Reshaping a minibinder against an XRE-family regulator from Bacillales

The binder covers a surface near the C-terminal end of its target, a Bacillales transcriptional regulator with an XRE-family helix-turn-helix domain. Helices and a connecting loop form a largely hydrophobic patch there, with charged side chains around its rim. The 65-residue minibinder meets it mainly through its second helix, helped by its first helix and the loop between them.

Target sequence: MSEFGSYIKQIRESKRMTLNQVALYSEISSAQLSRIENGKRGVPKADTIRKIANALRHDYKDLMRVAGYIDGVDVSKKESFDPLTEIQKLANNLGIEDLSFFDIEEWKNLSKEDFEDIKNHFEYIAYRAKQRKKGK

Starting binder: SDEEEVRRLQRRVDRLLREAEARGDFSNETMQRIYRALFDFLAAILRYRRRRRRRRARRGSGSSQ

Computed backbone of the complex, before any changes:
């Protein structure tokens, strides 16, 4: 049904991401994201598409184009990628205080795509750990 | 094997999470232990992926187990 839904599903699966991971970063429930992917909902609003693009690590303008929005949104700015800087940002976000055990040589040549996969797994597990405090 | 190492480290992360849940302990110290285990696990994944990309497929789907 929806060309957009099929497209984001293909991107998600090609990047080996789960619905839960994408839902977490896009602020959309897994059920809602599934309905979008399967064409059971209309094309989401531009802000929702932006959040989905960020969660998938995919170009926002490309998703907007597939969704049928005009190519006039100036949001696709690619920052230069430095894995060591990005690892420090991740550590700060997770509250990691000591990185002395961290092997800089192993990680300094990390590709952007691999780092995004790692970041997604880290943040998902950290988020789940904090949510499970309720005694599950 | 590299696959066994990845699975072992994944199980270690899962165990630490389960123990934290059982105690209700998500203190800073506990989370640091979990994050350390995650880094070890992810490093093993990167080594596994790098070797797989270089097409060193001597492992022929688990024959080395």
């Amino acid at each position: 049904m929806s060309e957009f839904g099929s497209y984001i599903k293909q991107i998600r699966e090609s990047k080996r991401m789960t619905l839960n991971q994408v839902a977490l970063y896009s602020e959309i429930s897994s059920a809602q994201l599934s309905r979008i992917e399967n064409g059971k909902r209309g094309v989401p609003k531009a802000d929702t598409i932006r959040k989905i693009a960020n969660a998938l690590r995919h170009d926002y303008k490309d998703l907007m184009r597939v969704a049928g929005y005009i190519d006039g949104v100036d949001v696709s700015k690619k920052e230069s990628f430095d894995p060591l800087t990005e690892i420090q940002k991740l550590a700060n976000n997770l509250g990691i205080e000591d990185l002395s055990f961290f092997d800089i040589e192993e990680w300094k040549n990390l590709s952007k795509e691999d780092f995004e996969d790692i970041k997604n797994h880290f943040e998902y597990i950290a988020y789940r750990a904090k949510q499970r405090k309720k005694g599950k | 094997s590299d696959e066994e190492e990845v699975r072992r480290l994944q199980r270690r992360v899962d165990r630490l999470l389960r123990e934290a849940e059982a105690r209700g302990d998500f203190s800073n110290e506990t989370m640091q232990r979990i994050y350390r285990a995650l880094f070890d696990f992810l490093a093993a994944i990167l080594r596994y992926r790098r070797r797989r990309r270089r097409r060193r497929a001597r492992r022929g789907s688990g024959s080395s187990q």

All structures and effects on binding here are computed predictions, not measurements. Each round makes substitutions in the parent, the best binder so far, and is judged against it.

Round 1. Binder A22, in the first helix, has no steady contact with the target. What happens to binding if we go with A22R?

Result: Nothing really; predicted binding is roughly unchanged, and the parent stays. The variant cannot be placed reliably on the target, so any contacts of the arginine are unknown.

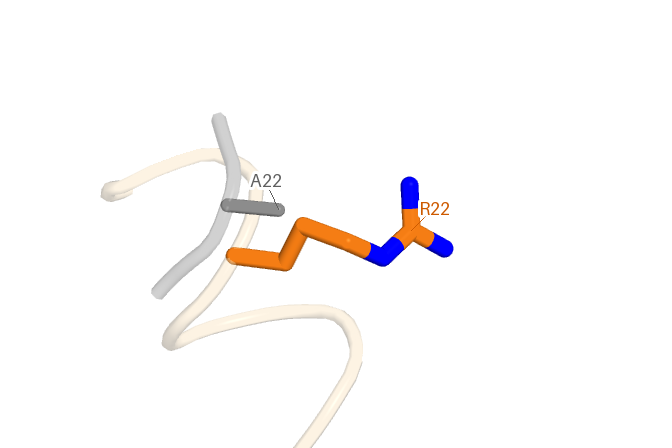
A22R, with no target residue near enough to draw; close-ups show the old side chain in gray, the new one in orange and target residues in blue. Dashes in these pictures mark polar contacts in a single prediction; the text counts only contacts that most of the models share.

Round 2. Binder E21, also in the first helix, rests against target R132. How would we characterise the effect of E21D?

Result: Neutral: modelled binding is essentially unaltered, and E21 stays. The aspartate forms salt bridges with target R128 and R132 and a backbone hydrogen bond to R132. A few contacts appear elsewhere, without a net benefit. Either acid seems to suit this basic patch.

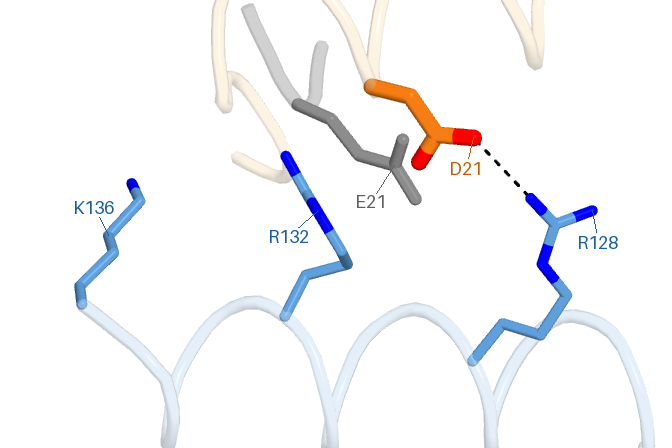
E21D with target R128, R132 and K136.

Round 3. Binder Q32, early in the second helix, hydrogen-bonds to the backbone of G95 in the target's loop. Does Q32N compromise binding relative to the parent?

Result: No, it is predicted to roughly match the parent, which is retained. Asparagine offers the same amide on a shorter side chain, but the pose is too uncertain to tell whether it reaches the loop.

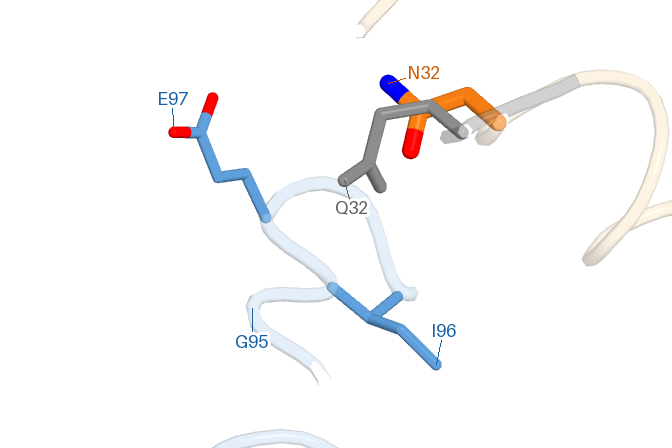
Q32N with target G95, I96 and E97.

Round 4. Binder F26, in the loop between the helices, lies against target A129, R132 and K133. Is F26W expected to be affinity-enhancing or affinity-reducing?

Result: Expected to be neither, so F26 stays. Tryptophan covers the same residues and adds a backbone hydrogen bond to K133, while binder A43 meets target W107. Phenylalanine probably covers enough of this patch already.

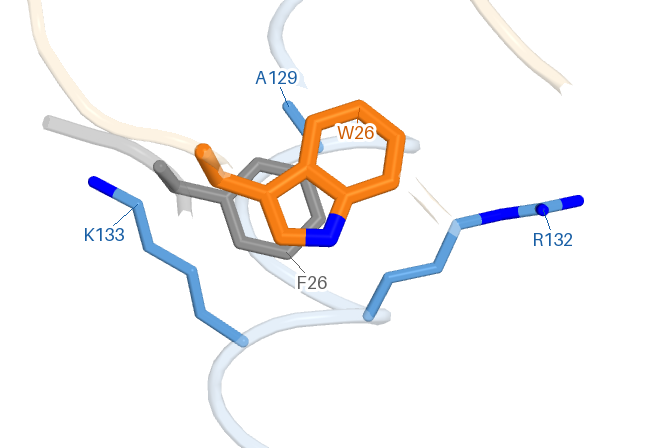
F26W with target A129, R132 and K133.

Round 5. Binder E21 sits against target R132. What happens to binding with E21N?

Result: Predicted binding gets weaker, and the substitution is dropped. No trustworthy pose emerges. Still, the similarly sized aspartate is tolerated here, which suggests that the cost comes from losing the negative charge.

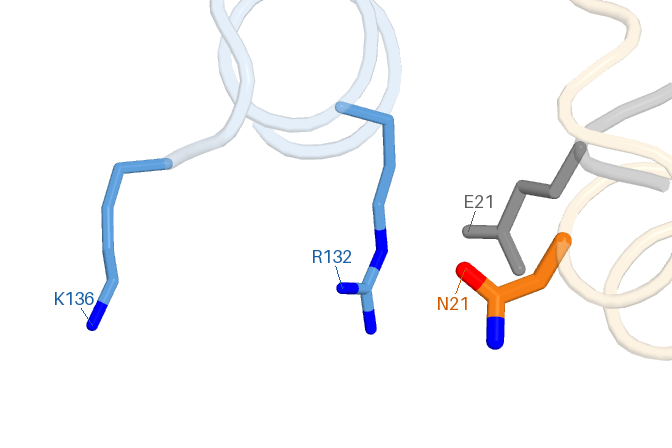
E21N with target R132 and K136.

Round 6. In the second helix, binder Y35 nestles against target L94, I96 and F122, while binder F41 has no steady partner. What is the effect of Y35W and F41Y together?

Result: Favourable: computed binding improves, and both enter the parent. W35 keeps the tyrosine's contacts and extends to target I125 and A126, while Y41 just grazes target H121. The larger indole may fill the hydrophobic patch better, but this round cannot divide the credit between the substitutions.

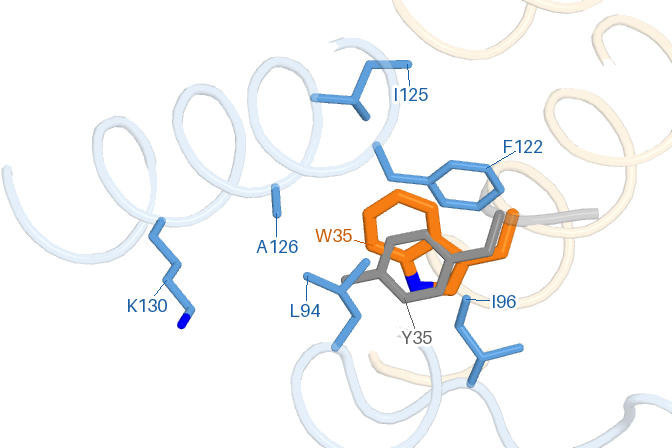
Y35W with target L94, I96, F122, I125, A126 and K130.

Round 7. Binder L17, in the first helix, touches target I125. Does L17F compromise binding?

Result: No, it is a predicted improvement and is carried forward. F17 spreads across target I125, R128 and A129. The broad ring probably buries more of that helix face, including the hydrocarbon stem of the arginine, enough to outweigh a lost salt bridge between binder E21 and R128.

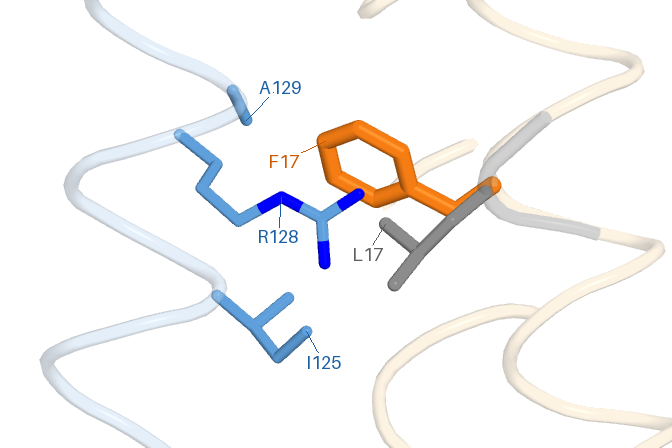
L17F with target I125, R128 and A129.

Round 8. Binder W35 contacts target L94, I96, F122, I125 and A126. Is the reversion W35Y expected to raise or lower affinity?

Result: Expected to do neither, and W35 stays. Tyrosine gives up I125 and A126; elsewhere, binder F17 gains target R132 and binder L46 loses target I118. With F17 and Y41 present, either ring serves, so the gain in round 6 cannot simply be assigned to tryptophan.

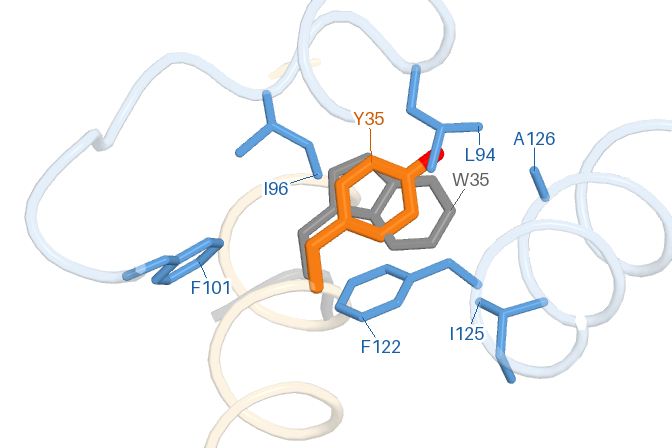
W35Y with target L94, I96, F101, F122, I125 and A126.

Round 9. In the current parent, binder E21 both leans on target R132 and forms a salt bridge with it. What happens if we go with E21N in this setting?

Result: Predicted binding gets much weaker, and E21 is kept. Asparagine still touches R132 but cannot form the salt bridge, and binder F39 loses contact with target F101. Together with the earlier rounds at this position, this points to charge as the thing that matters.

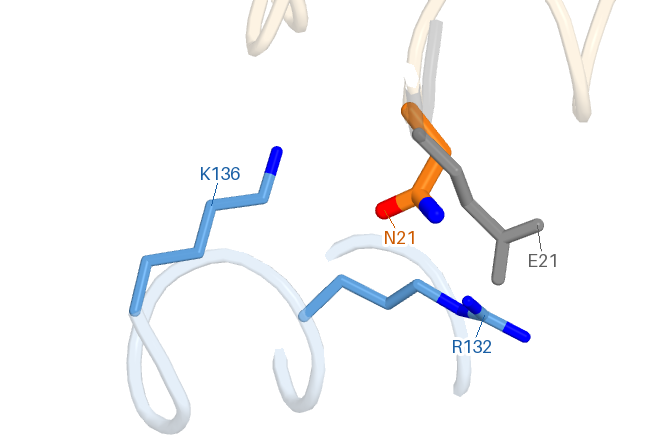
E21N with target R132 and K136.

Round 10. Binder Q32 now hydrogen-bonds to the backbone of target G95 and E97 and lies against E97, while binder Y41 brushes target H121. How would we characterise Q32N combined with Y41T?

Result: Unfavourable: modelled binding suffers, and neither is adopted. N32 only skims target I96, and T41 has no steady contact. The hydrogen bond from binder N28 to target E97 also goes, and binder L42 trades target H121 for W107. Both shorter side chains may fall short of their partners. Q32N alone is neutral in the starting design, so the blame here remains unassigned.

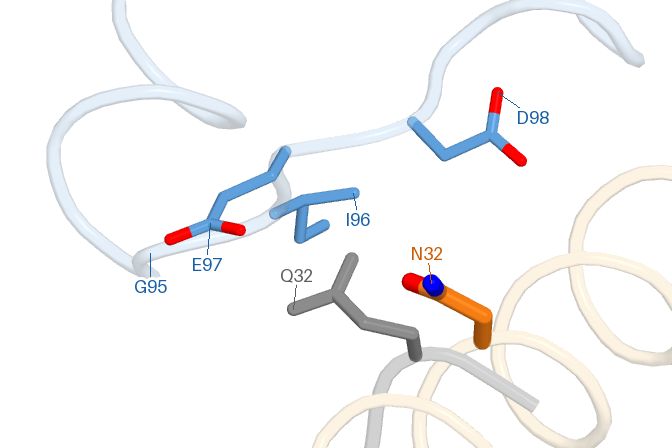
Q32N with target G95, I96, E97 and D98.

Round 11. Binder Q32 holds the target's loop at G95 and E97. Does Q32K compromise binding relative to the parent?

Result: Yes, the prediction is that it does, so Q32 stays. Lysine makes a salt bridge with target D98 in place of the backbone hydrogen bonds. Binder N28 loses target E97, and binder W35 loses target L94. The new charge pair, probably exposed to water, seems a poor exchange for that close fit to the loop.

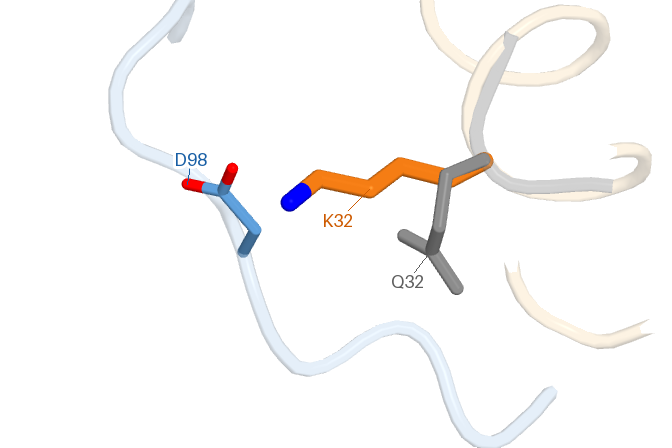
Q32K with target D98, the old binder laid onto the new pose.

Round 12. Binder L38, in the second helix, fits against target H121, F122 and I125. Is L38Y expected to be affinity-enhancing or affinity-reducing?

Result: Expected to be strongly reducing, and it is discarded. The variant has no dependable pose, so the reason is a guess: a long ring with a polar tip may be too much for a space that leucine fills snugly.

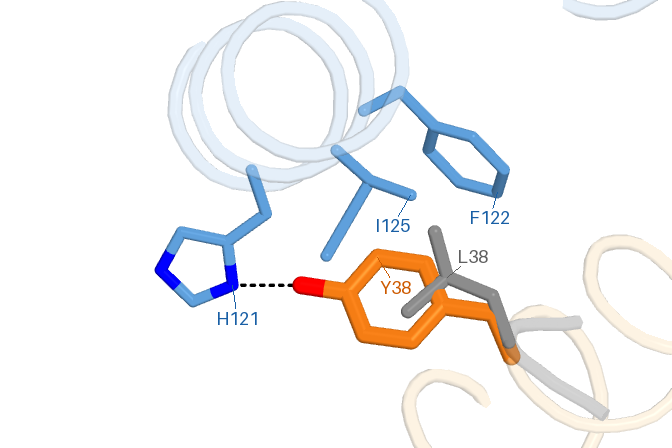
L38Y with target H121, F122 and I125.

Round 13. Binder Q32 offers its amide to the backbone of target G95 and E97. What happens to binding with Q32D?

Result: Predicted binding weakens, and the parent stands. D32 makes no steady contact, and binder N28 and W35 again lose target E97 and L94. Aspartate is short, cannot donate a side-chain hydrogen bond, and may be repelled by target E97 and D98. Since lysine also costs binding, charge alone is unlikely to explain this position.

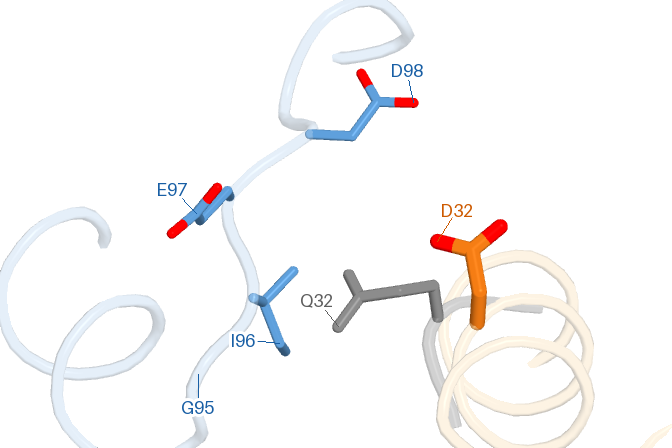
Q32D with target G95, I96, E97 and D98.

Round 14. Binder L42, one helical turn beyond L38, contacts target I118, H121 and F122. What is the effect of L42H?

Result: Highly favourable: computed binding improves by a large margin, and H42 joins the parent. It stays against I118 and H121, gives up F122 and hydrogen-bonds to H121. Binder Y41 settles against H121 and binder F39 reaches target I87, although binder L46 loses I118 and binder R49 loses its salt bridge to target D117. Histidine likely suits this partly polar spot because its ring can both cover surface and make a directional bond.

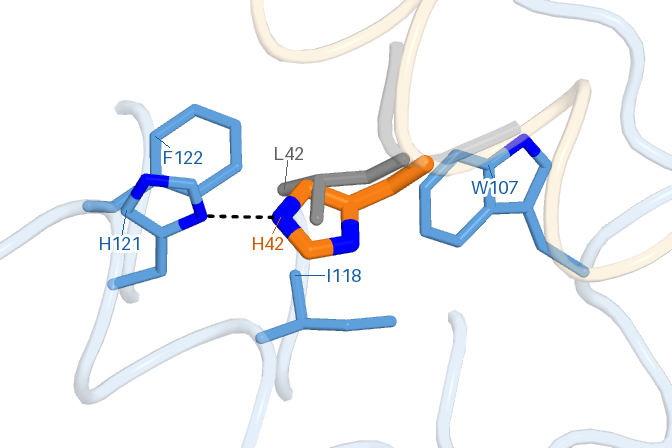
L42H with target W107, I118, H121 and F122.

Round 15. Binder F17 covers target I125, R128 and A129, and binder L38 meets target H121, F122 and I125. Do F17E and L38I together compromise binding?

Result: Yes, severely in the prediction, and both are dropped. E17 touches only I125 and forms no salt bridge with R128, while I38 keeps the leucine's partners. Binder F39, H42 and R47 lose packing against target L99, packing against H121 and a salt bridge with E106, respectively. Replacing a ring with a charge beside hydrophobic I125 is a plausible cause, but isoleucine's different branching may also contribute.

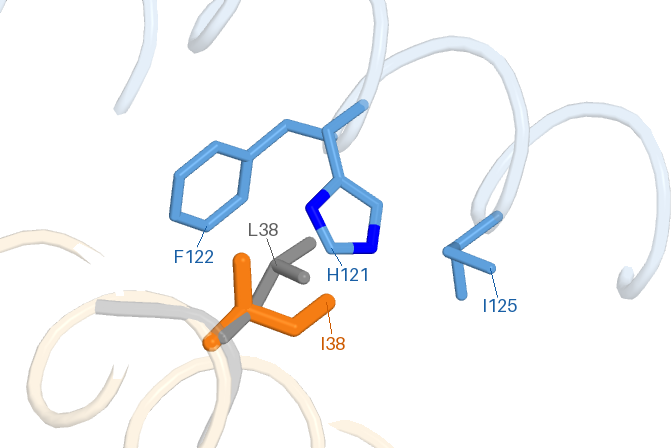
L38I with target H121, F122 and I125.

Round 16. Binder M31, near the start of the second helix, rests on target A129. Is M31H expected to enhance or reduce affinity?

Result: Expected to reduce it, so M31 stays. Histidine makes only glancing contact with A129. Alanine's methyl group offers no hydrogen-bond partner, and flexible, nonpolar methionine probably fits it better.

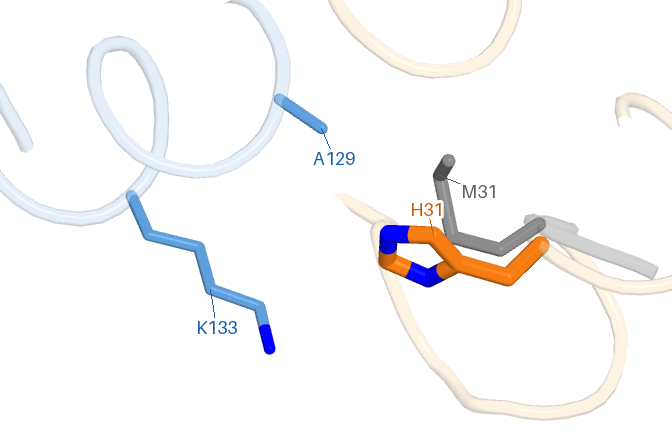
M31H with target A129 and K133.

The best design overall is the one from round 14, carrying L17F, Y35W, F41Y and L42H. It is predicted to bind far better than the start, with a confidently modelled interface.

Final binder: SDEEEVRRLQRRVDRLFREAEARGDFSNETMQRIWRALFDYHAAILRYRRRRRRRRARRGSGSSQ

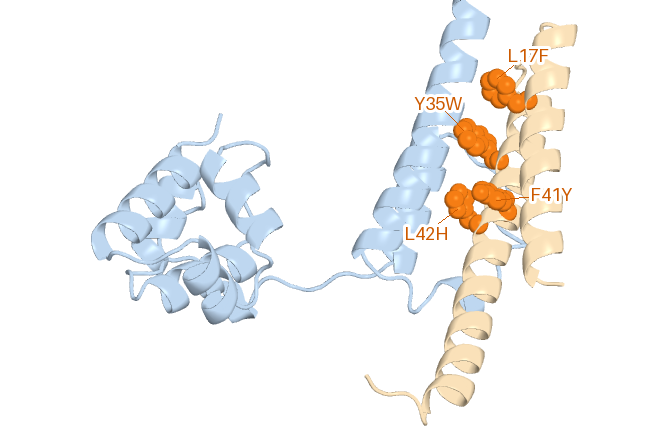
The whole final complex, with the target pale blue, the binder pale orange and side chains that differ from the start as orange spheres.

What does this target want from a binder? The predictions favor a hydrophobic centre: tryptophan or tyrosine at binder position 35 against target L94, I96 and F122, and leucine at 38. Binder F39 and L46, though never varied, extend this core over target F101, F102, W107 and L110. Along the target's last helix, they favor phenylalanine at binder position 17, an aromatic ring at 26 and methionine at 31. Histidine at 42, bonded to target H121 with binder Y41 alongside, brings the largest predicted gain.

At the rim, the predictions favor an acid at binder position 21 facing target R128 and R132, and glutamine at 32 reaching the loop backbone. Binder R47, R49 and R50 pair with target E106 and D114, but their value is untested. The choices to avoid are asparagine at 21, lysine or aspartate at 32, tyrosine at 38 and histidine at 31, along with the combinations F17E with L38I and Q32N with Y41T.